Engineer: The target is the sulfurtransferase TusA from Pseudomonadota: MEAKQTLDARGLNCPLPILRTKKSLISLQSGETLKVISTDPGSLKDMSSFCSQTGNELLSSQQQGKDFEFVIRKA

The starting nanobody is: DVQLVESGGGLVQPGGSLRLSCAYSGSSSSEILMDWYRQAPGKERELVAGITLAGSGYADSTNYADSVKGRFTISRDSAKNTVYLQMNSLKPEDTAVYYCNADASRGGTLYAYWGQGTQVTVSS

A model of the two together, with the target as the first chain:
């Protein structure tokens, strides 16, 4: 199933991928999903921490080469 | 310190077009998130469109709210340090004060900057 929105955050360094994610989630309704693509290895830990702290659900976290792909469900 | 100046707002008929500009200046880092928000009377401020001014090796990325996809285009002119919001097929519900927002990271700390806003009115 395709996410409601896809956010391309490649080329950004911490903490900017998290900020873009936060901003994108504000525009979504509860239950909608956001796919995020990042190249910053720090985003693996940061995205998990962000979702835990904000109550948004991290549905998946994958690595495709240098890219890190996340799917988040808006709480 | 980053300074933002919006311009390009005005009164336009439904179906018309406007281009908003956000000129940015000051000592900024190489990575900046630039967004346009809008706020209609009695409503909360909402994100309209965003553009990443990414470092070398990556193209700028853009994103749009569903309500404006296909009608609005965000872009930049790096030679002029200006981000644009091209607004086509304008509707009365696009009437709002439009704000430019910049976020930059310095030493891991986020700094947010806002412009003063520019009024867009879509009415017959």
């Amino acid at each position: 199933m395709e996410a409601k929105q896809t956010l391309d955050a490649r080329g950004l360094n911490c903490p900017l991928p998290i900020l873009r994610t936060k901003k994108s989630l504000i525009s979504l309704q509860s239950g909608e999903t956001l796919k995020v693509i990042s190249t910053d290895p720090g985003s693996l830990k940061d995205m998990s921490s962000f979702c835990s702290q904000t109550g948004n659900e991290l549905l998946s976290s994958q690595q495709q080469g240098k890219d890190f792909e996340f799917v988040i469900r808006k709480a | 310190d980053v300074q933002l100046v919006e311009s390009g707002g005005g009164l336009v008929q439904p179906g018309g077009s406007l281009r908003l500009s956000c000129a940015y200046s000051g000592s900024s880092s190489s990575e900046i998130l630039m967004d346009w928000y809008r706020q209609a009377p009695g409503k909360e401020r909402e994100l309209v469109a965003g553009i990443t001014l990414a470092g070398s090796g990556y193209a700028d990325s853009t994103n749009y709210a569903d309500s404006v996809k296909g009608r609005f285009t965000i872009s930049r002119d790096s030679a002029k340090n200006t981000v644009y919001l091209q607004m086509n097929s304008l509707k009365p519900e696009d009437t709002a004060v439009y704000y430019c927002n910049a976020d930059a990271s310095r030493g891991g700390t986020l700094y947010a900057y806002w412009g003063q806003g520019t009024q867009v009115t879509v009415s017959s």

How does it sit?

Analyst: Numbering sequentially along each chain, the binder's L33 lies against target L12, L16, L19 and R20, while its D35, N101 and D103 surround target K23. Binder Y58 covers target R10, G11 and T39. All structures and binding effects here are computed, with no experimental test.

Engineer: What do G55R in CDR2 and L110A in CDR3 do?

Analyst: Together they come out ahead in the prediction and enter the parent sequence. G55 only grazed target G11, whereas R55 rests against it, pairs with its backbone and hydrogen-bonds to N13. A110 gives up leucine's close fit with target P15 and L19. The added bonds may outweigh that loss, but neither substitution is isolated.

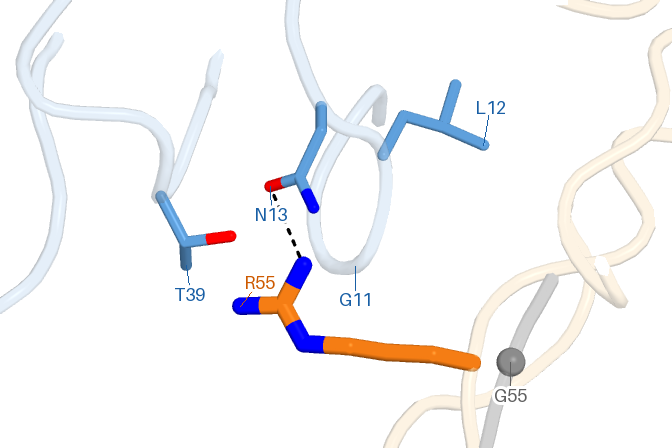
G55R beside target G11, L12, N13 and T39, with the old side chain gray, the new orange and target residues blue. In every panel, a dashed line is a polar contact in that particular model; the discussion ignores those that don't recur across predictions.

Engineer: And A104T with G108R, both in CDR3?

Analyst: The pair is predicted to strengthen binding, and both are kept. Position 104 skims target L16 either way. G108 brushed target P15, but the long, positive R108 reaches D46 for a salt bridge, a plausible source of the gain. Binder T52 also acquires a hydrogen bond to target R20.

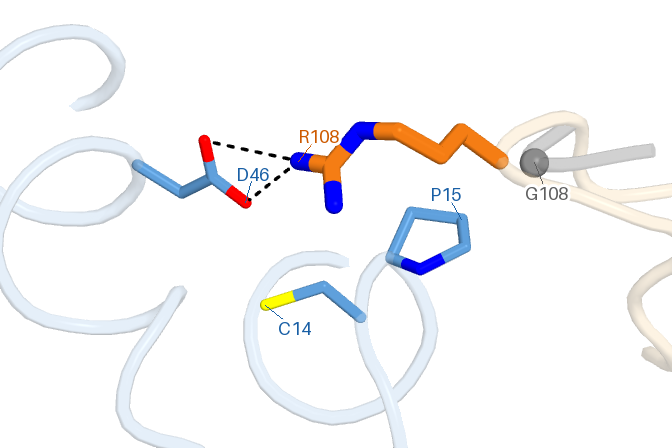
G108R with target C14, P15 and D46.

Engineer: What about D103E and S105A in CDR3?

Analyst: This variant falls behind the parent sequence in the prediction. E103 retains the salt bridge to target K23 but leaves L19, while A105 keeps serine's contacts with P15 and L16. The T52 bond to target R20 also disappears. The shorter acid may fit better, though S105A could contribute.

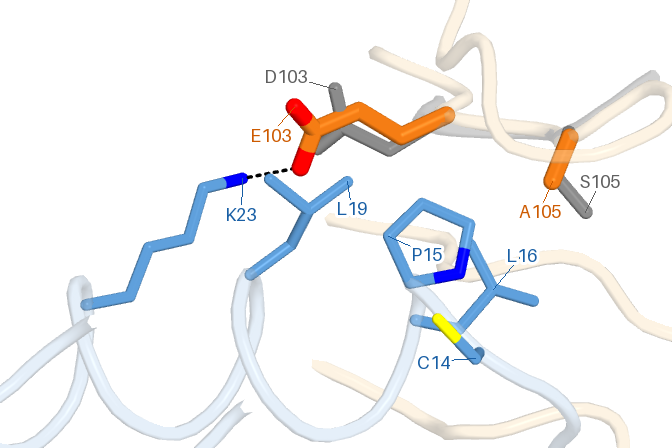
D103E and S105A with target C14, P15, L16, L19 and K23.

Engineer: Staying in CDR3, N101M with T109V?

Analyst: They are predicted to destabilize the complex. Methionine hardly meets target K23, where asparagine made a hydrogen bond, and position 109 remains marginal to P15. Losing a polar partner for the lysine probably matters, although binder L33 and T52 also lose contacts.

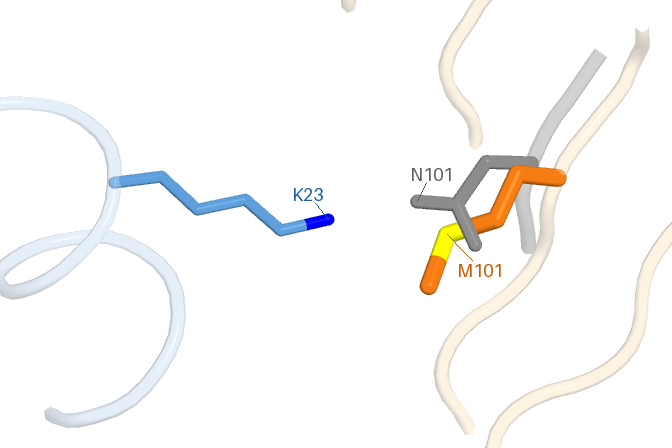
N101M with target K23.

Engineer: How do G50Q and Y58D in CDR2 fare?

Analyst: They come out far behind in the prediction. No reliable binding arrangement emerges, so their contacts are unknown. Glutamine might crowd target R20, which G50 only grazed, and aspartate lacks the ring that covered R10, G11 and T39.

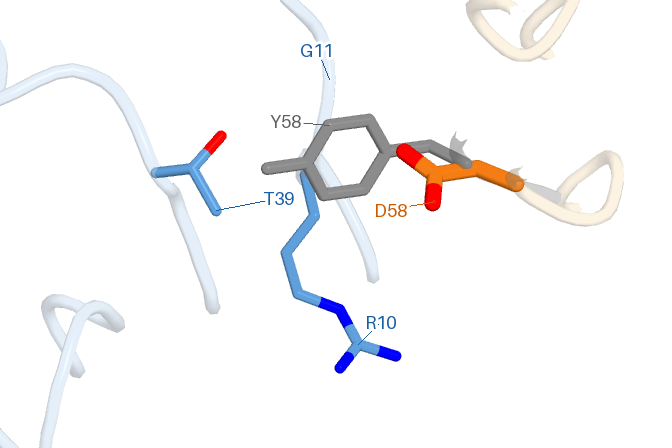
Y58D, overlaid on the parent's pose, with target R10, G11 and T39.

Engineer: What happens with D35N alone, in CDR1?

Analyst: Binding is predicted to weaken sharply. In the parent sequence, D35 forms salt bridges with both target R20 and K23. Neutral asparagine makes neither, and R20 trades its bonds to binder I51 and T52 for bonds to S61 and N63. Since the shape hardly changes, charge appears to be what counts.

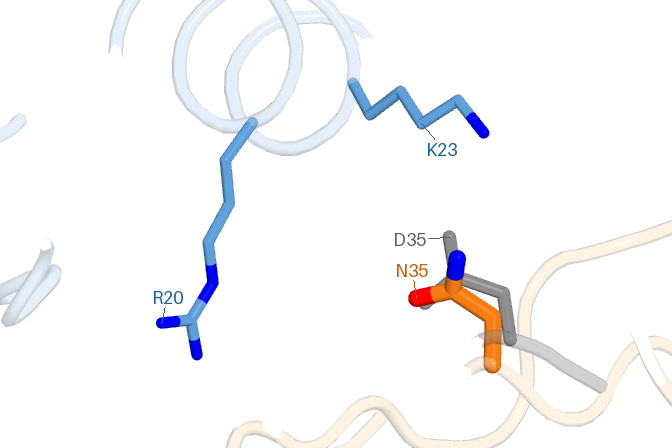
D35N with target R20 and K23.

Engineer: And G107Y in CDR3?

Analyst: It is predicted to destabilize the complex greatly. Glycine lightly touched target C14 and P15, and tyrosine finds no lasting contact. That hardly explains so large an effect; perhaps the loop needs glycine's flexibility.

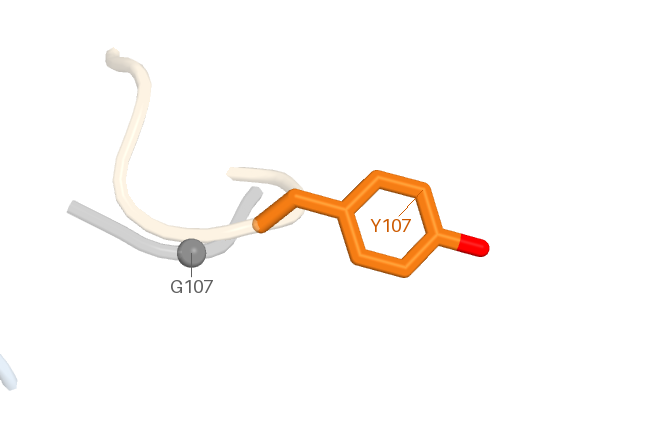
G107Y, with no target residue near enough to draw.

Engineer: What about Y58G with N101R?

Analyst: The prediction puts this variant far behind. G58 loses all of tyrosine's contacts, and binder R55 loses its backbone pairing with target G11. R101 replaces a hydrogen bond to target K23 with a nearby positive charge, which should repel it. Either substitution could be responsible.

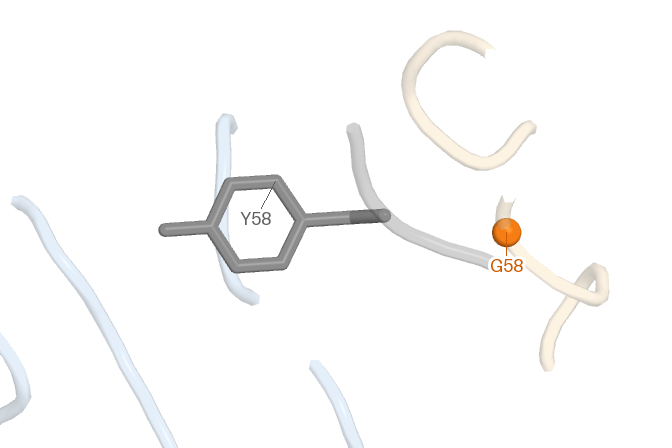
Y58G, with the parent overlaid on the new pose and no target residue near enough to draw.

Engineer: What does T52S do in CDR2?

Analyst: It is predicted to stabilize the complex and joins the parent sequence. Serine keeps the hydrogen bond to target R20 but drops threonine's contact with L12, while binder E31 settles against target N13. The hydroxyl seems sufficient, though the contacts don't clearly explain the gain.

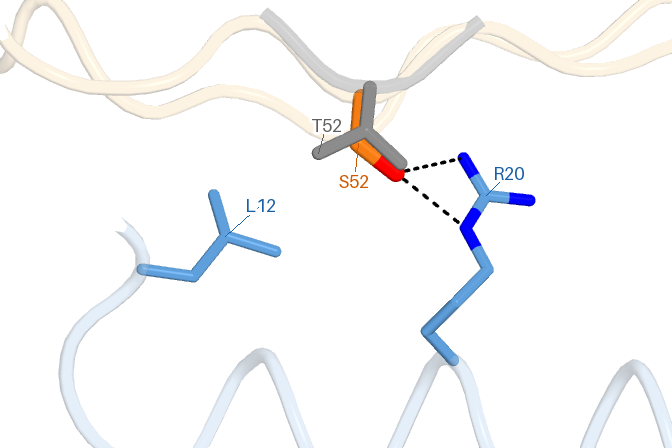
T52S with target L12 and R20.

Engineer: And L33K in CDR1 with R108S?

Analyst: Predicted binding weakens greatly, and the model finds no dependable placement. Lysine would bring positive charge among target L12, L16, L19 and R20, where leucine nestled, and serine cannot make a salt bridge to D46. Their separate costs are unknown.

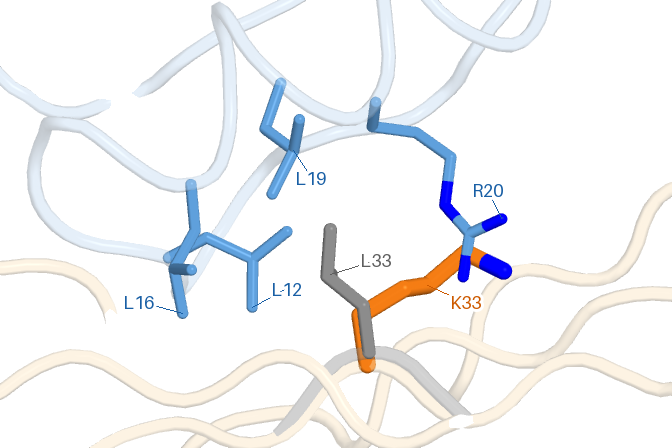
L33K, overlaid on the parent's pose, with target L12, L16, L19 and R20.

Engineer: How about E31A in CDR1 and I51K in CDR2?

Analyst: They finish far behind in the prediction. E31 lay against target L12 and N13 and bonded to the N13 backbone; alanine holds neither. K51 preserves the backbone bond to target R20, but binder R55 swings from target G11 to D8. A loosened grip on that target loop may be the cause.

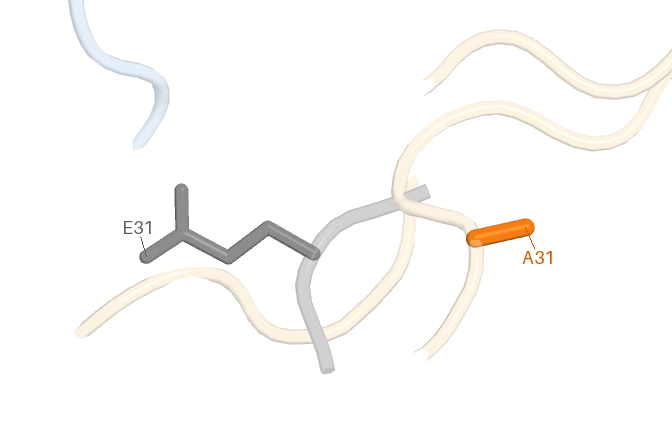
E31A, with the parent overlaid on the new pose and no target residue near enough to draw.

Engineer: What about glutamines, Y58Q and D103Q?

Analyst: A large destabilization of the complex is predicted. Q58 touches target G11 but misses R10 and T39. Q103 swaps the salt bridge to target K23 for a hydrogen bond and leaves L19. Both plausibly hurt.

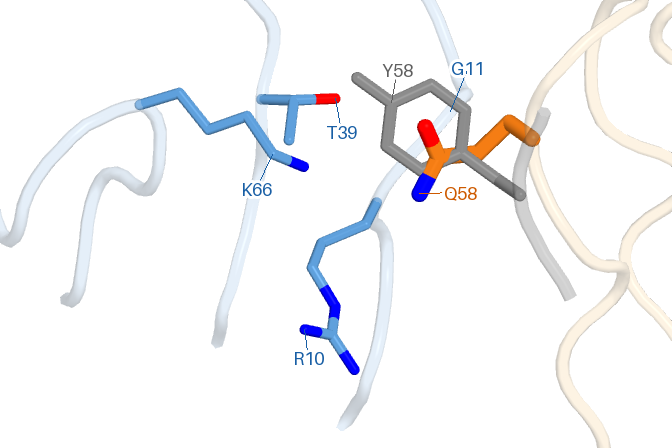
Y58Q with target R10, G11, T39 and K66.

Engineer: And phenylalanines, L33F and L53F?

Analyst: This pair lands far behind in the prediction, without a trustworthy binding position. L33 fitted against the target's leucines and R20, while L53 in CDR2 just brushed L12. The rings are hydrophobic too, but one or both may be too bulky.

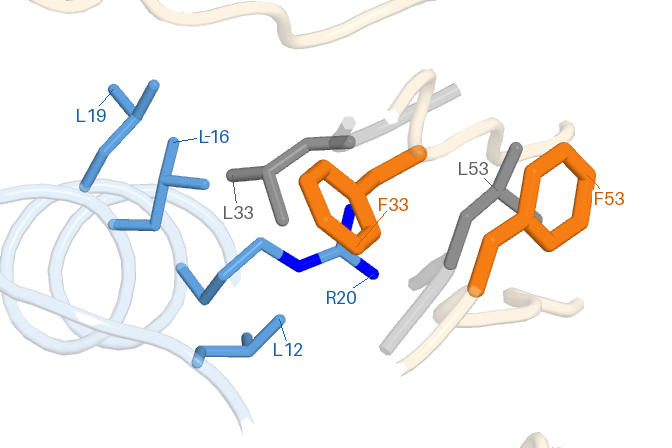
L33F and L53F with target L12, L16, L19 and R20.

Engineer: What comes of D35E with T104I?

Analyst: They are predicted to weaken binding substantially. E35 keeps a salt bridge to target K23 but loses R20, which again turns to binder S61 and N63. I104 loses threonine's faint contact with target L16. Aspartate's length may matter alongside its charge, though T104I clouds that inference.

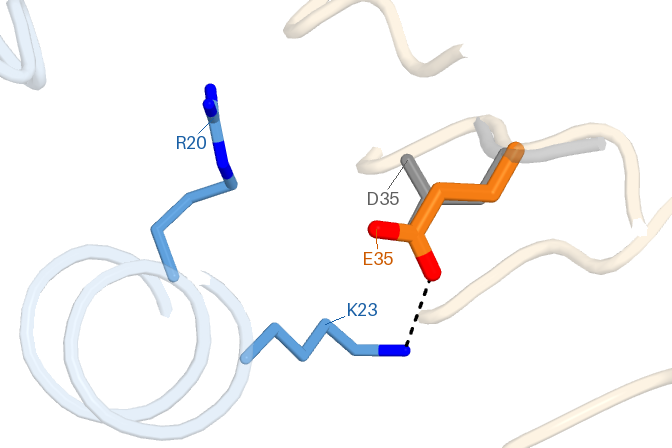
D35E with target R20 and K23.

Engineer: And Y58N by itself?

Analyst: It comes out far behind in the prediction. Of tyrosine's target contacts, asparagine retains only G11, and nearby binder R55 loses hydrogen bonds to G11 and N13. This suggests the broad ring both covers the target loop and steadies R55.

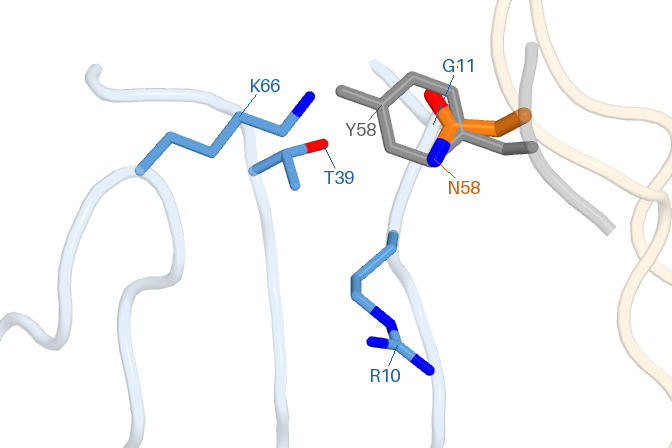
Y58N with target R10, G11, T39 and K66.

Engineer: What about R108I?

Analyst: Weaker binding is predicted. Isoleucine leans on target C14 but forfeits the salt bridge to D46, and binder R55 loses one bond to target G11. The hydrophobic contact apparently cannot replace the charge pair.

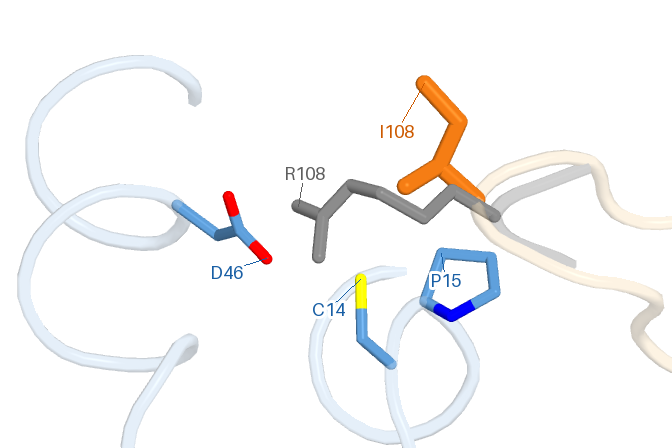
R108I with target C14, P15 and D46.

Engineer: Which design is best overall?

Analyst: The one carrying T52S, G55R, A104T, G108R and L110A. It comes out far ahead of the start in the prediction, with a confidently modeled interface: DVQLVESGGGLVQPGGSLRLSCAYSGSSSSEILMDWYRQAPGKERELVAGISLARSGYADSTNYADSVKGRFTISRDSAKNTVYLQMNSLKPEDTAVYYCNADTSRGRTAYAYWGQGTQVTVSS

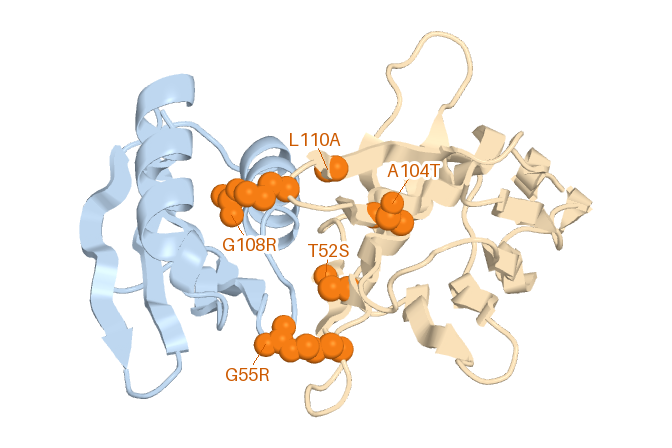
The final complex, with the target pale blue, the binder pale orange and substituted side chains as orange spheres.

Engineer: So what does this target want from a binder?

Analyst: The predictions favor short acids and polar partners around target R20 and K23: binder D35, D103, N101 and S52. Beside the target's leucines they favor leucine at 33. The target loop from R10 to N13 suits tyrosine at 58, arginine at 55 and glutamate at 31, while target D46 suits arginine at 108.

Single substitutions support positions 35, 52, 58 and 108 most directly; the rest are inferred from pairs. The predictions argue against neutralizing or lengthening the acids, placing positive charge by target K23, adding charge or bulk at 33, shrinking Y58, or replacing G107 with a large ring.